Researcher: The target is a DUF3247 family protein from Xanthomonadaceae.

Target sequence: MGKTAERIHTDRAEIARLESLIARLPNDAHVELTLDDGDVVRGTVAARPTVQVFEDGHGNEGLNALVRLEEVAFDAARTPRDIWVDRIVRIVQLPEL

Starting minibinder: SSPYQQLGEVVKEASASGFKEDARRAKIILNEAVYTGSHILLVPGIKKLAKLAVHLAKESGERAFNLLENVAKELNDQEILDIVREIRRKF

A model of the two together, with the target as the first chain:
Amino acid sequence: MGKTAERIHTDRAEIARLESLIARLPNDAHVELTLDDGDVVRGTVAARPTVQVFEDGHGNEGLNALVRLEEVAFDAARTPRDIWVDRIVRIVQLPEL
Amino acid sequence: SSPYQQLGEVVKEASASGFKEDARRAKIILNEAVYTGSHILLVPGIKKLAKLAVHLAKESGERAFNLLENVAKELNDQEILDIVREIRRKF
Repeated sequence: MGKTAERIHTDRAEIARLESLIARLPNDAHVELTLDDGDVVRGTVAARPTVQVFEDGHGNEGLNALVRLEEVAFDAARTPRDIWVDRIVRIVQLPEL
Repeated sequence: SSPYQQLGEVVKEASASGFKEDARRAKIILNEAVYTGSHILLVPGIKKLAKLAVHLAKESGERAFNLLENVAKELNDQEILDIVREIRRKF
């Protein structure tokens, strides 16, 4: 469990945004995420993320969340990704079995 | 029902039979395989379900294997059908 984050949030609007995104990332959700740098990632939510306390590189404390996307194990070139929830600008729910 | 729905039923059967985590892993692979149309992913996903089906109770296992064979037939995929039947011989 990492205790350090590049970005942390203390304002109510950003914390509400984190919680809104988390509500769309339940366990086992098959999703496509668009990130703030334009990157698009696809996978299955390993576990619903939780808002937690982190420290930035300047000793400040604030809130953020990590979501782990599990990629297909057969593709050995791909590893699970931990994605900062505050980077997510769009979530698309994909079909699930 | 569609091949996608039939695969989902096998996942549910395995999960209800006590193989929840293994069924979840198969579901993850199969979600990607079906969404992307990837035969490379579809084969191991179905193989994983077939291996779970070997350990099910008689009625559940028969239903699971029938569904898996139907999926292979609907996809016109002899490789998958052969794999399912080979594993079924252990059932």

Modeller: Every structure and outcome here is predicted, and none is measured.

Researcher: What does Lys27Arg+Ser38Asn do to the binder? Lys27, on helix 2, salt-bridges target Glu96 and touches Leu97; loop residue Ser38 has no steady partner.

Modeller: Computed binding goes up, and both mutations stay. Arg27 keeps those contacts and adds hydrogen bonds to the target backbone at Asp28 and Leu97, while Asn38 meets target Phe74. Either could contribute.

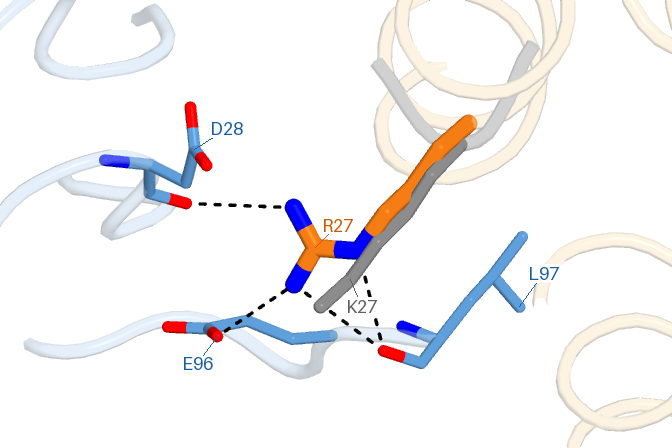
Lys27Arg near target Asp28, Glu96 and Leu97, with the old side chain gray, the new orange and target residues blue. The close-ups each come from a single predicted structure, whose polar contacts are dashed; the text follows the consensus of the predictions, so the two can differ.

Researcher: And Asn31Gln+Asn38Ile? Asn31, on helix 2, touches target His30 and Glu96 and hydrogen-bonds to the Leu97 backbone; Asn38 touches Phe74.

Modeller: This ranks far worse, with no reliable binding mode. The longer glutamine may fit poorly, but the isoleucine could also be responsible.

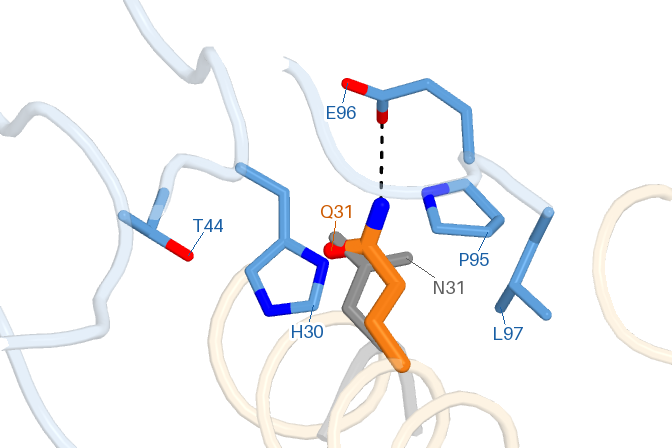
Asn31Gln among target His30, Glu96 and Leu97.

Researcher: What about Tyr4Lys+Arg27Lys? Tyr4, on helix 1, grazes target Leu97; Arg27 holds Asp28, Glu96 and Leu97.

Modeller: The predicted effect is strongly positive, making this the best design so far. Lys27 retains only Leu97, but Lys4 lies against target Glu96 and Leu97 and hydrogen-bonds to the Glu96 backbone. A flexible, positive side chain may suit this acidic tail.

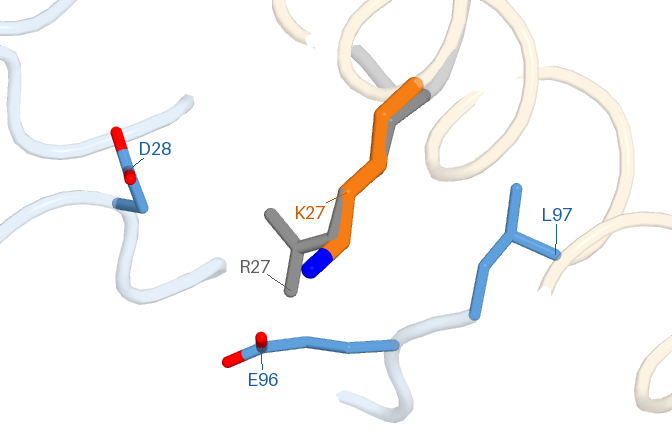
Arg27Lys beside target Asp28, Glu96 and Leu97.

Researcher: Ile28Arg+Asn31Arg? Ile28, on helix 2, rests on target Thr44 and Arg78; Asn31 bonds to the Leu97 backbone.

Modeller: Computed binding drops sharply. Arg28 salt-bridges target Asp28 and Glu70, and Arg31 pairs with Glu96, but the backbone bonds from binder positions 31 and 4 to the tail disappear. New salt bridges apparently cannot replace the original fit.

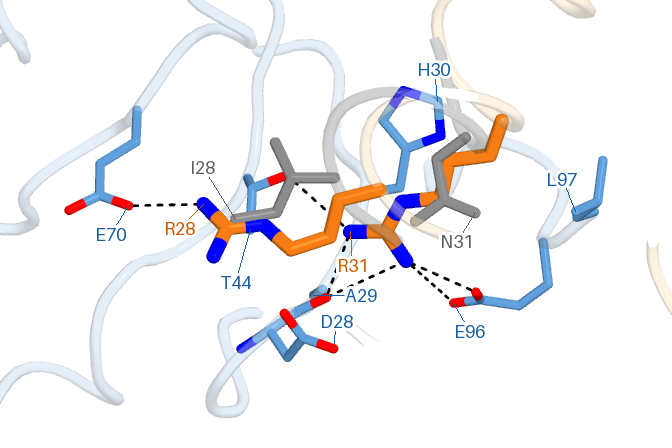
Ile28Arg+Asn31Arg facing target Asp28, Thr44, Glu70 and Glu96.

Researcher: How does Lys27Arg+Leu41Glu fare? Lys27 touches target Leu97; Leu41, on helix 3, covers Val72 and Ala76.

Modeller: It underperforms in silico. Arg27 regains the bridge to target Glu96, but Glu41 finds no steady partner and Lys4 loses its backbone bond. A charge probably suits that nonpolar patch poorly.

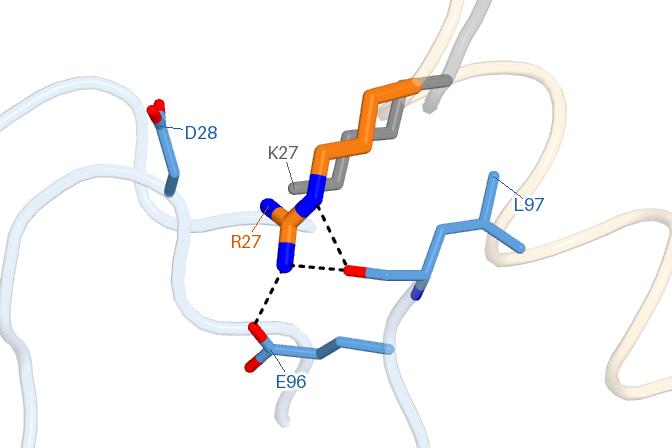
Lys27Arg with target Asp28, Glu96 and Leu97.

Researcher: Lys4Tyr+Asn31Gln? The old residues bond to the target backbone at Glu96 and Leu97, respectively.

Modeller: The variant ranks far worse. Tyr4 hydrogen-bonds to target Pro95, and Gln31 to Thr44 and Leu97, but binder Glu32 loses its bond to target His30 and its packing against Arg42. Larger side chains may disturb neighbouring contacts.

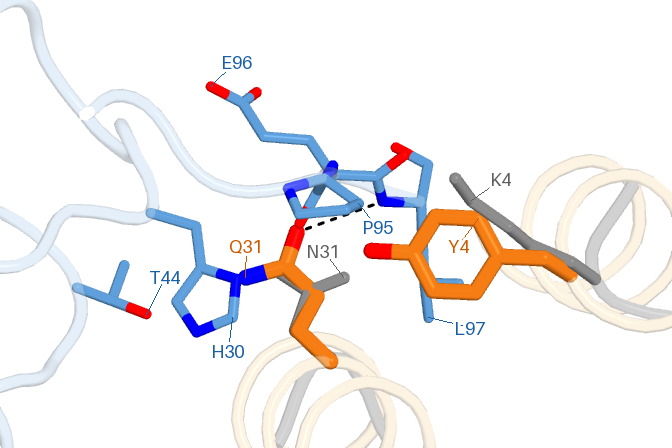
Lys4Tyr+Asn31Gln around target His30, Thr44, Pro95 and Leu97.

Researcher: What of Lys27Glu alone, where the lysine touches target Leu97?

Modeller: Computed binding falls steeply, and no convincing complex forms. Repulsion from target Asp28 and Glu96 is a likely cause.

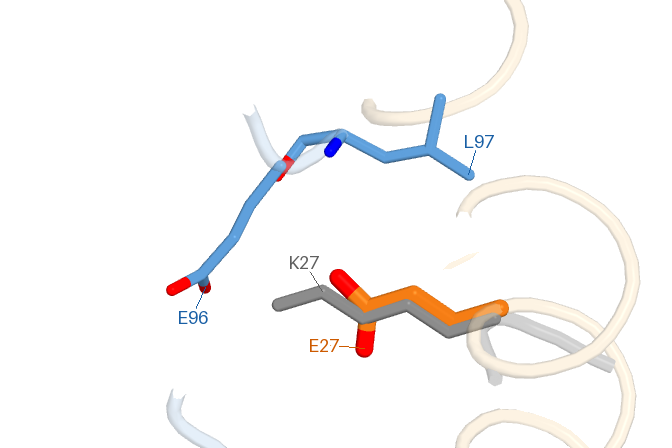
Lys27Glu overlaid on the earlier pose, near target Glu96 and Leu97.

Researcher: And Val11Tyr? This helix 1 valine only brushes target Leu97.

Modeller: It ranks far worse, leaving the binder's placement uncertain. So slight a contact explains little, though the ring may crowd its surroundings.

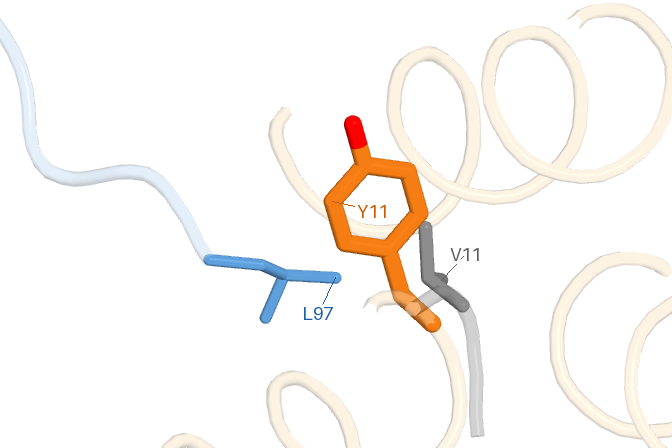
Val11Tyr beside target Leu97.

Researcher: Lys27Arg+Glu32Val+Leu41Met? Lys27 touches target Leu97, and Leu41 covers Val72 and Ala76. Glu32, on helix 2, salt-bridges target Arg42, bonds to His30 and touches Val72.

Modeller: The predicted effect is strongly negative, with no dependable docking. Losing the acid opposite Arg42 is a plausible cause, though not an isolated one.

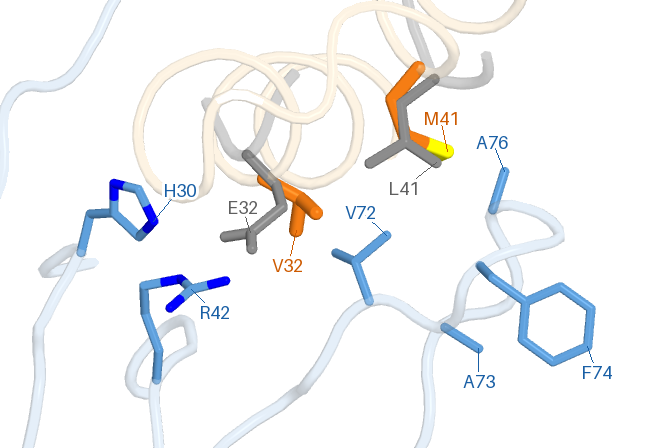
Glu32Val+Leu41Met overlaid on the earlier pose, with target His30, Arg42, Val72 and Ala76.

Researcher: What about Lys4Arg+Ile87Tyr? Lys4 contacts target Glu96 and Leu97; Ile87, on helix 5, has no steady target contact.

Modeller: This outperforms the best design so far in silico and replaces it. Arg4 touches the same residues without the backbone bond, Tyr87 gains no partner, and binder Glu32 loses its bond to target His30. The contacts don't explain the gain.

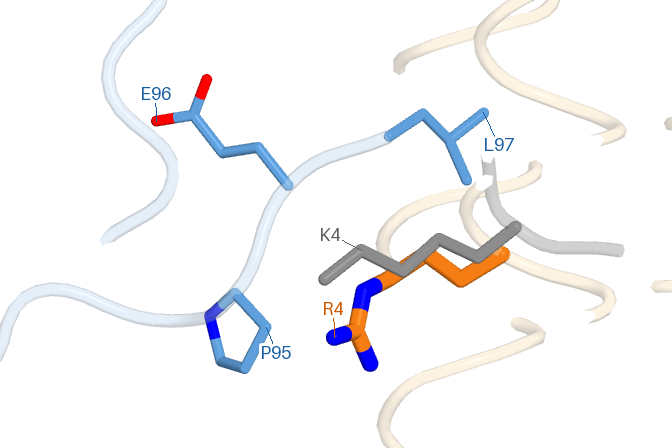
Lys4Arg along target Pro95, Glu96 and Leu97.

Researcher: Arg25Gln+Glu74Gln? Arg25, on helix 2, lies against the target's like-charged Arg78; binder Glu74, on helix 4, lacks a steady target partner.

Modeller: Computed binding goes down. Gln25 still touches Arg78 without the repulsion, so the contacts offer no clear reason.

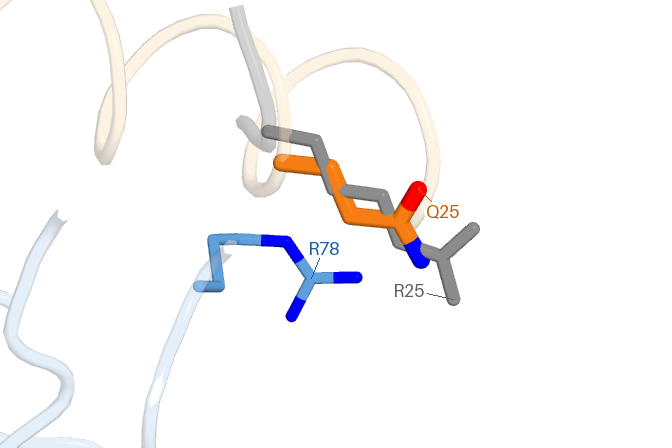
Arg25Gln opposite target Arg78.

Researcher: How about Lys27Tyr? The lysine now salt-bridges target Glu96 and touches Leu97.

Modeller: It ranks far worse and has no trustworthy pose. A neutral ring probably cannot replace a flexible cation among these acidic groups.

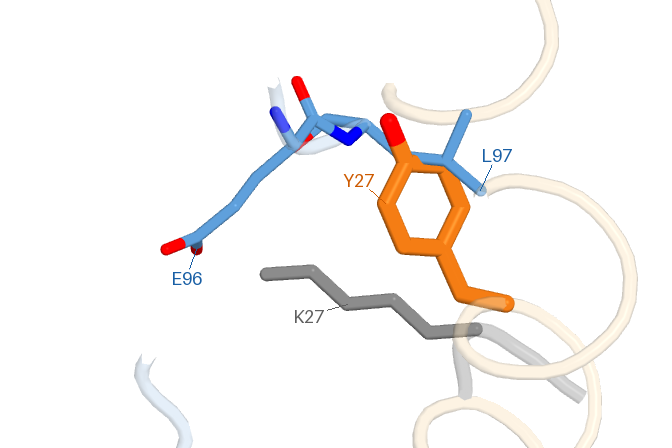
Lys27Tyr overlaid on the earlier pose, beside target Glu96 and Leu97.

Researcher: Arg4Glu+Leu7Ser, both on helix 1? Arg4 lies along target Glu96 and Leu97, and Leu7 against Leu97.

Modeller: The pair underperforms badly in silico, without a settled binding mode. Glu4 may repel the tail, while serine would give Leu97 less nonpolar cover.

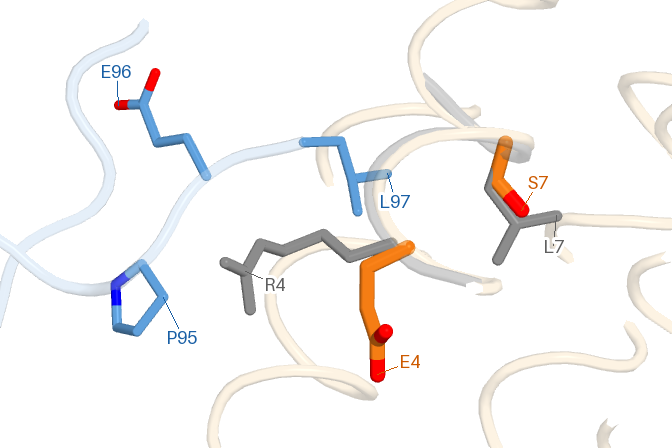
Arg4Glu+Leu7Ser near target Pro95, Glu96 and Leu97.

Researcher: And Arg25Met+Asn31Leu? Arg25 meets target Arg78; Asn31 bonds to the Leu97 backbone.

Modeller: Computed binding goes far down. Met25 leaves Arg78, Leu31 keeps its neighbours but loses the hydrogen bond, and binder Leu7 comes off target Leu97. The missing amide may matter, although two things change together.

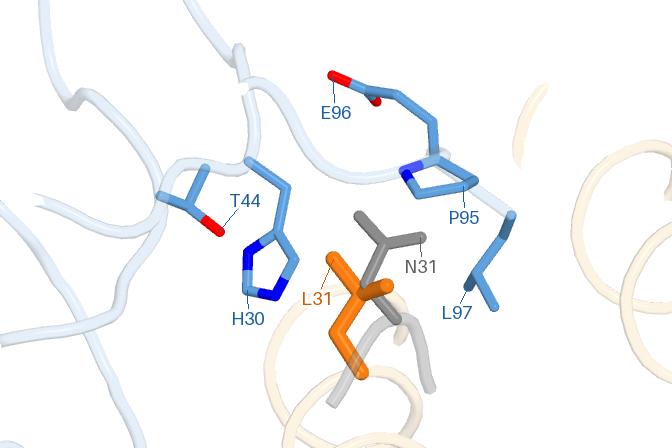
Asn31Leu among target His30, Glu96 and Leu97.

Researcher: What does Arg25Ile+Val34Leu+Phe91His do? Arg25 meets target Arg78, Val34 on helix 2 grazes Leu97, and the binder's terminal Phe91 has no steady target contact.

Modeller: It ranks better, and all three carry forward. Ile25 rests on Arg78, Leu34 and His91 add no contacts, and Lys27 loses its bridge to target Glu96. Reduced repulsion may help, but the Gln25 and Met25 variants remove that charge too, so it cannot be the whole explanation.

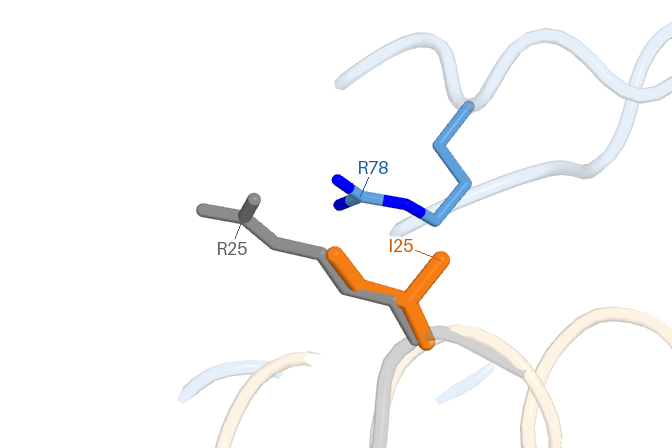
Arg25Ile opposite target Arg78.

Researcher: Ile28Gln+Tyr35Glu? Ile28 sits on target Thr44 and Arg78; Tyr35, also on helix 2, spans target His30, Arg42, Leu94 and Pro95.

Modeller: The predicted effect is large and negative, with no credible complex. Both mutations probably sacrifice useful packing surface.

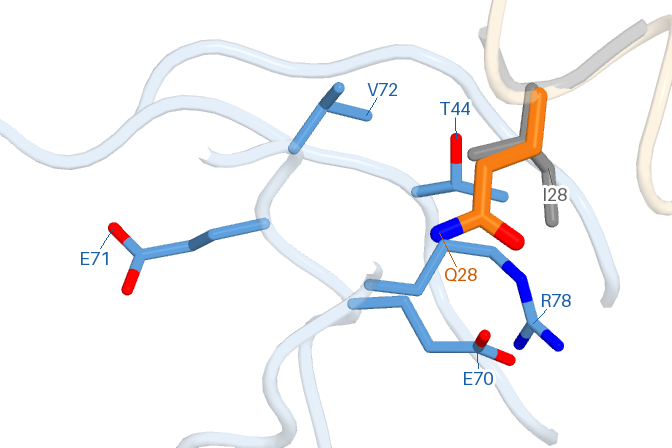
Ile28Gln overlaid on the earlier pose, near target Thr44, Glu70 and Arg78.

Researcher: Lys27Leu+Ile28Asp? Lys27 touches target Leu97, and Ile28 touches Thr44 and Arg78.

Modeller: This ranks far worse, and the binder cannot be placed reliably. Removing a cation and adding an acid likely mismatches target Glu96 and Glu70.

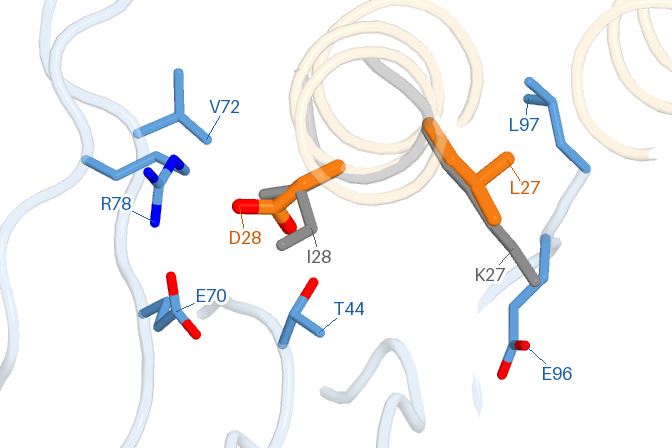
Lys27Leu+Ile28Asp overlaid on the earlier pose, with target Thr44, Glu70, Glu96 and Leu97.

Researcher: And Ile25Ser+Leu30Glu? These helix 2 residues lean on target Arg78 and Leu97, respectively.

Modeller: Computed binding falls sharply, with no well-defined pose. Serine offers less packing, and glutamate is probably a poor neighbour for Leu97.

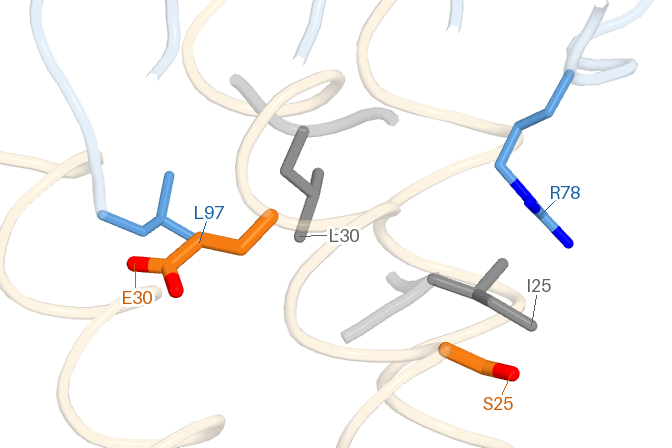
Ile25Ser+Leu30Glu overlaid on the earlier pose, beside target Arg78 and Leu97.

Researcher: What about Lys27Arg alone? The lysine touches only target Leu97.

Modeller: It ranks better and is kept. Arg27 retains that contact, salt-bridges target Glu96 and hydrogen-bonds to the Asp28 and Leu97 backbones. Its broad guanidinium group probably links more acceptors than lysine can. This suggests that the earlier losing variants with Lys27Arg suffer from their other mutations.

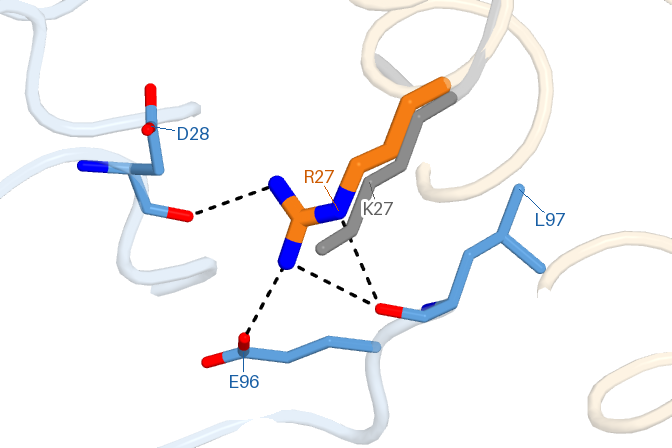
Lys27Arg amid target Asp28, Glu96 and Leu97.

Researcher: Which design is best overall?

Modeller: That last variant, which ranks far better than the start and has a confidently predicted interface. It carries Tyr4Arg+Arg25Ile+Lys27Arg+Val34Leu+Ser38Asn+Ile87Tyr+Phe91His.

Final sequence: SSPRQQLGEVVKEASASGFKEDARIARIILNEALYTGNHILLVPGIKKLAKLAVHLAKESGERAFNLLENVAKELNDQEILDIVREYRRKH

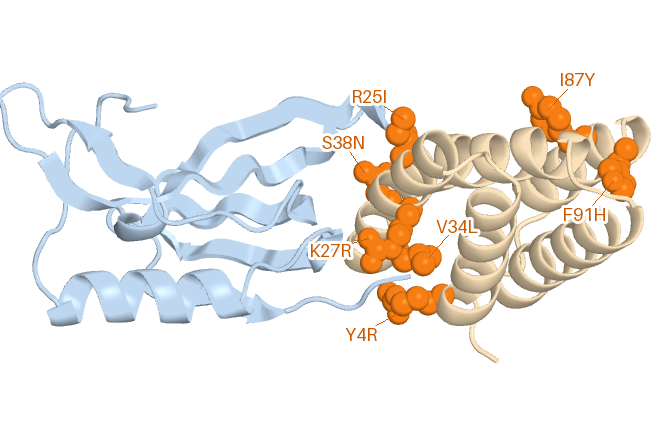
The final complex, with the target pale blue, the binder pale orange and side chains differing from the start as orange spheres.

Researcher: What does this target want from a binder?

Modeller: The predictions favor a grip on the target's Glu96 and Leu97 tail. The binder supplies arginine at 27, the only gain shown by a lone mutation, along with a positive side chain at 4, leucines at 7 and 30, and Asn31 bonding to the backbone.

They also favor keeping binder Arg24 opposite target Asp28 and Glu70, and Glu32 opposite target Arg42. Packing comes from binder Ile25 and Ile28 against target Arg78, Tyr35 against Leu94 and Pro95, and Leu41 against Val72, Phe74 and Ala76.

The predictions disfavor an acid or aromatic ring at binder position 27, and tyrosine at 11. Less certainly, because these mutations come in combinations, they disfavor replacing Asn31 or Glu32, shrinking Leu7, making 28 polar or charged, and putting acids at 4, 30, 35 or 41.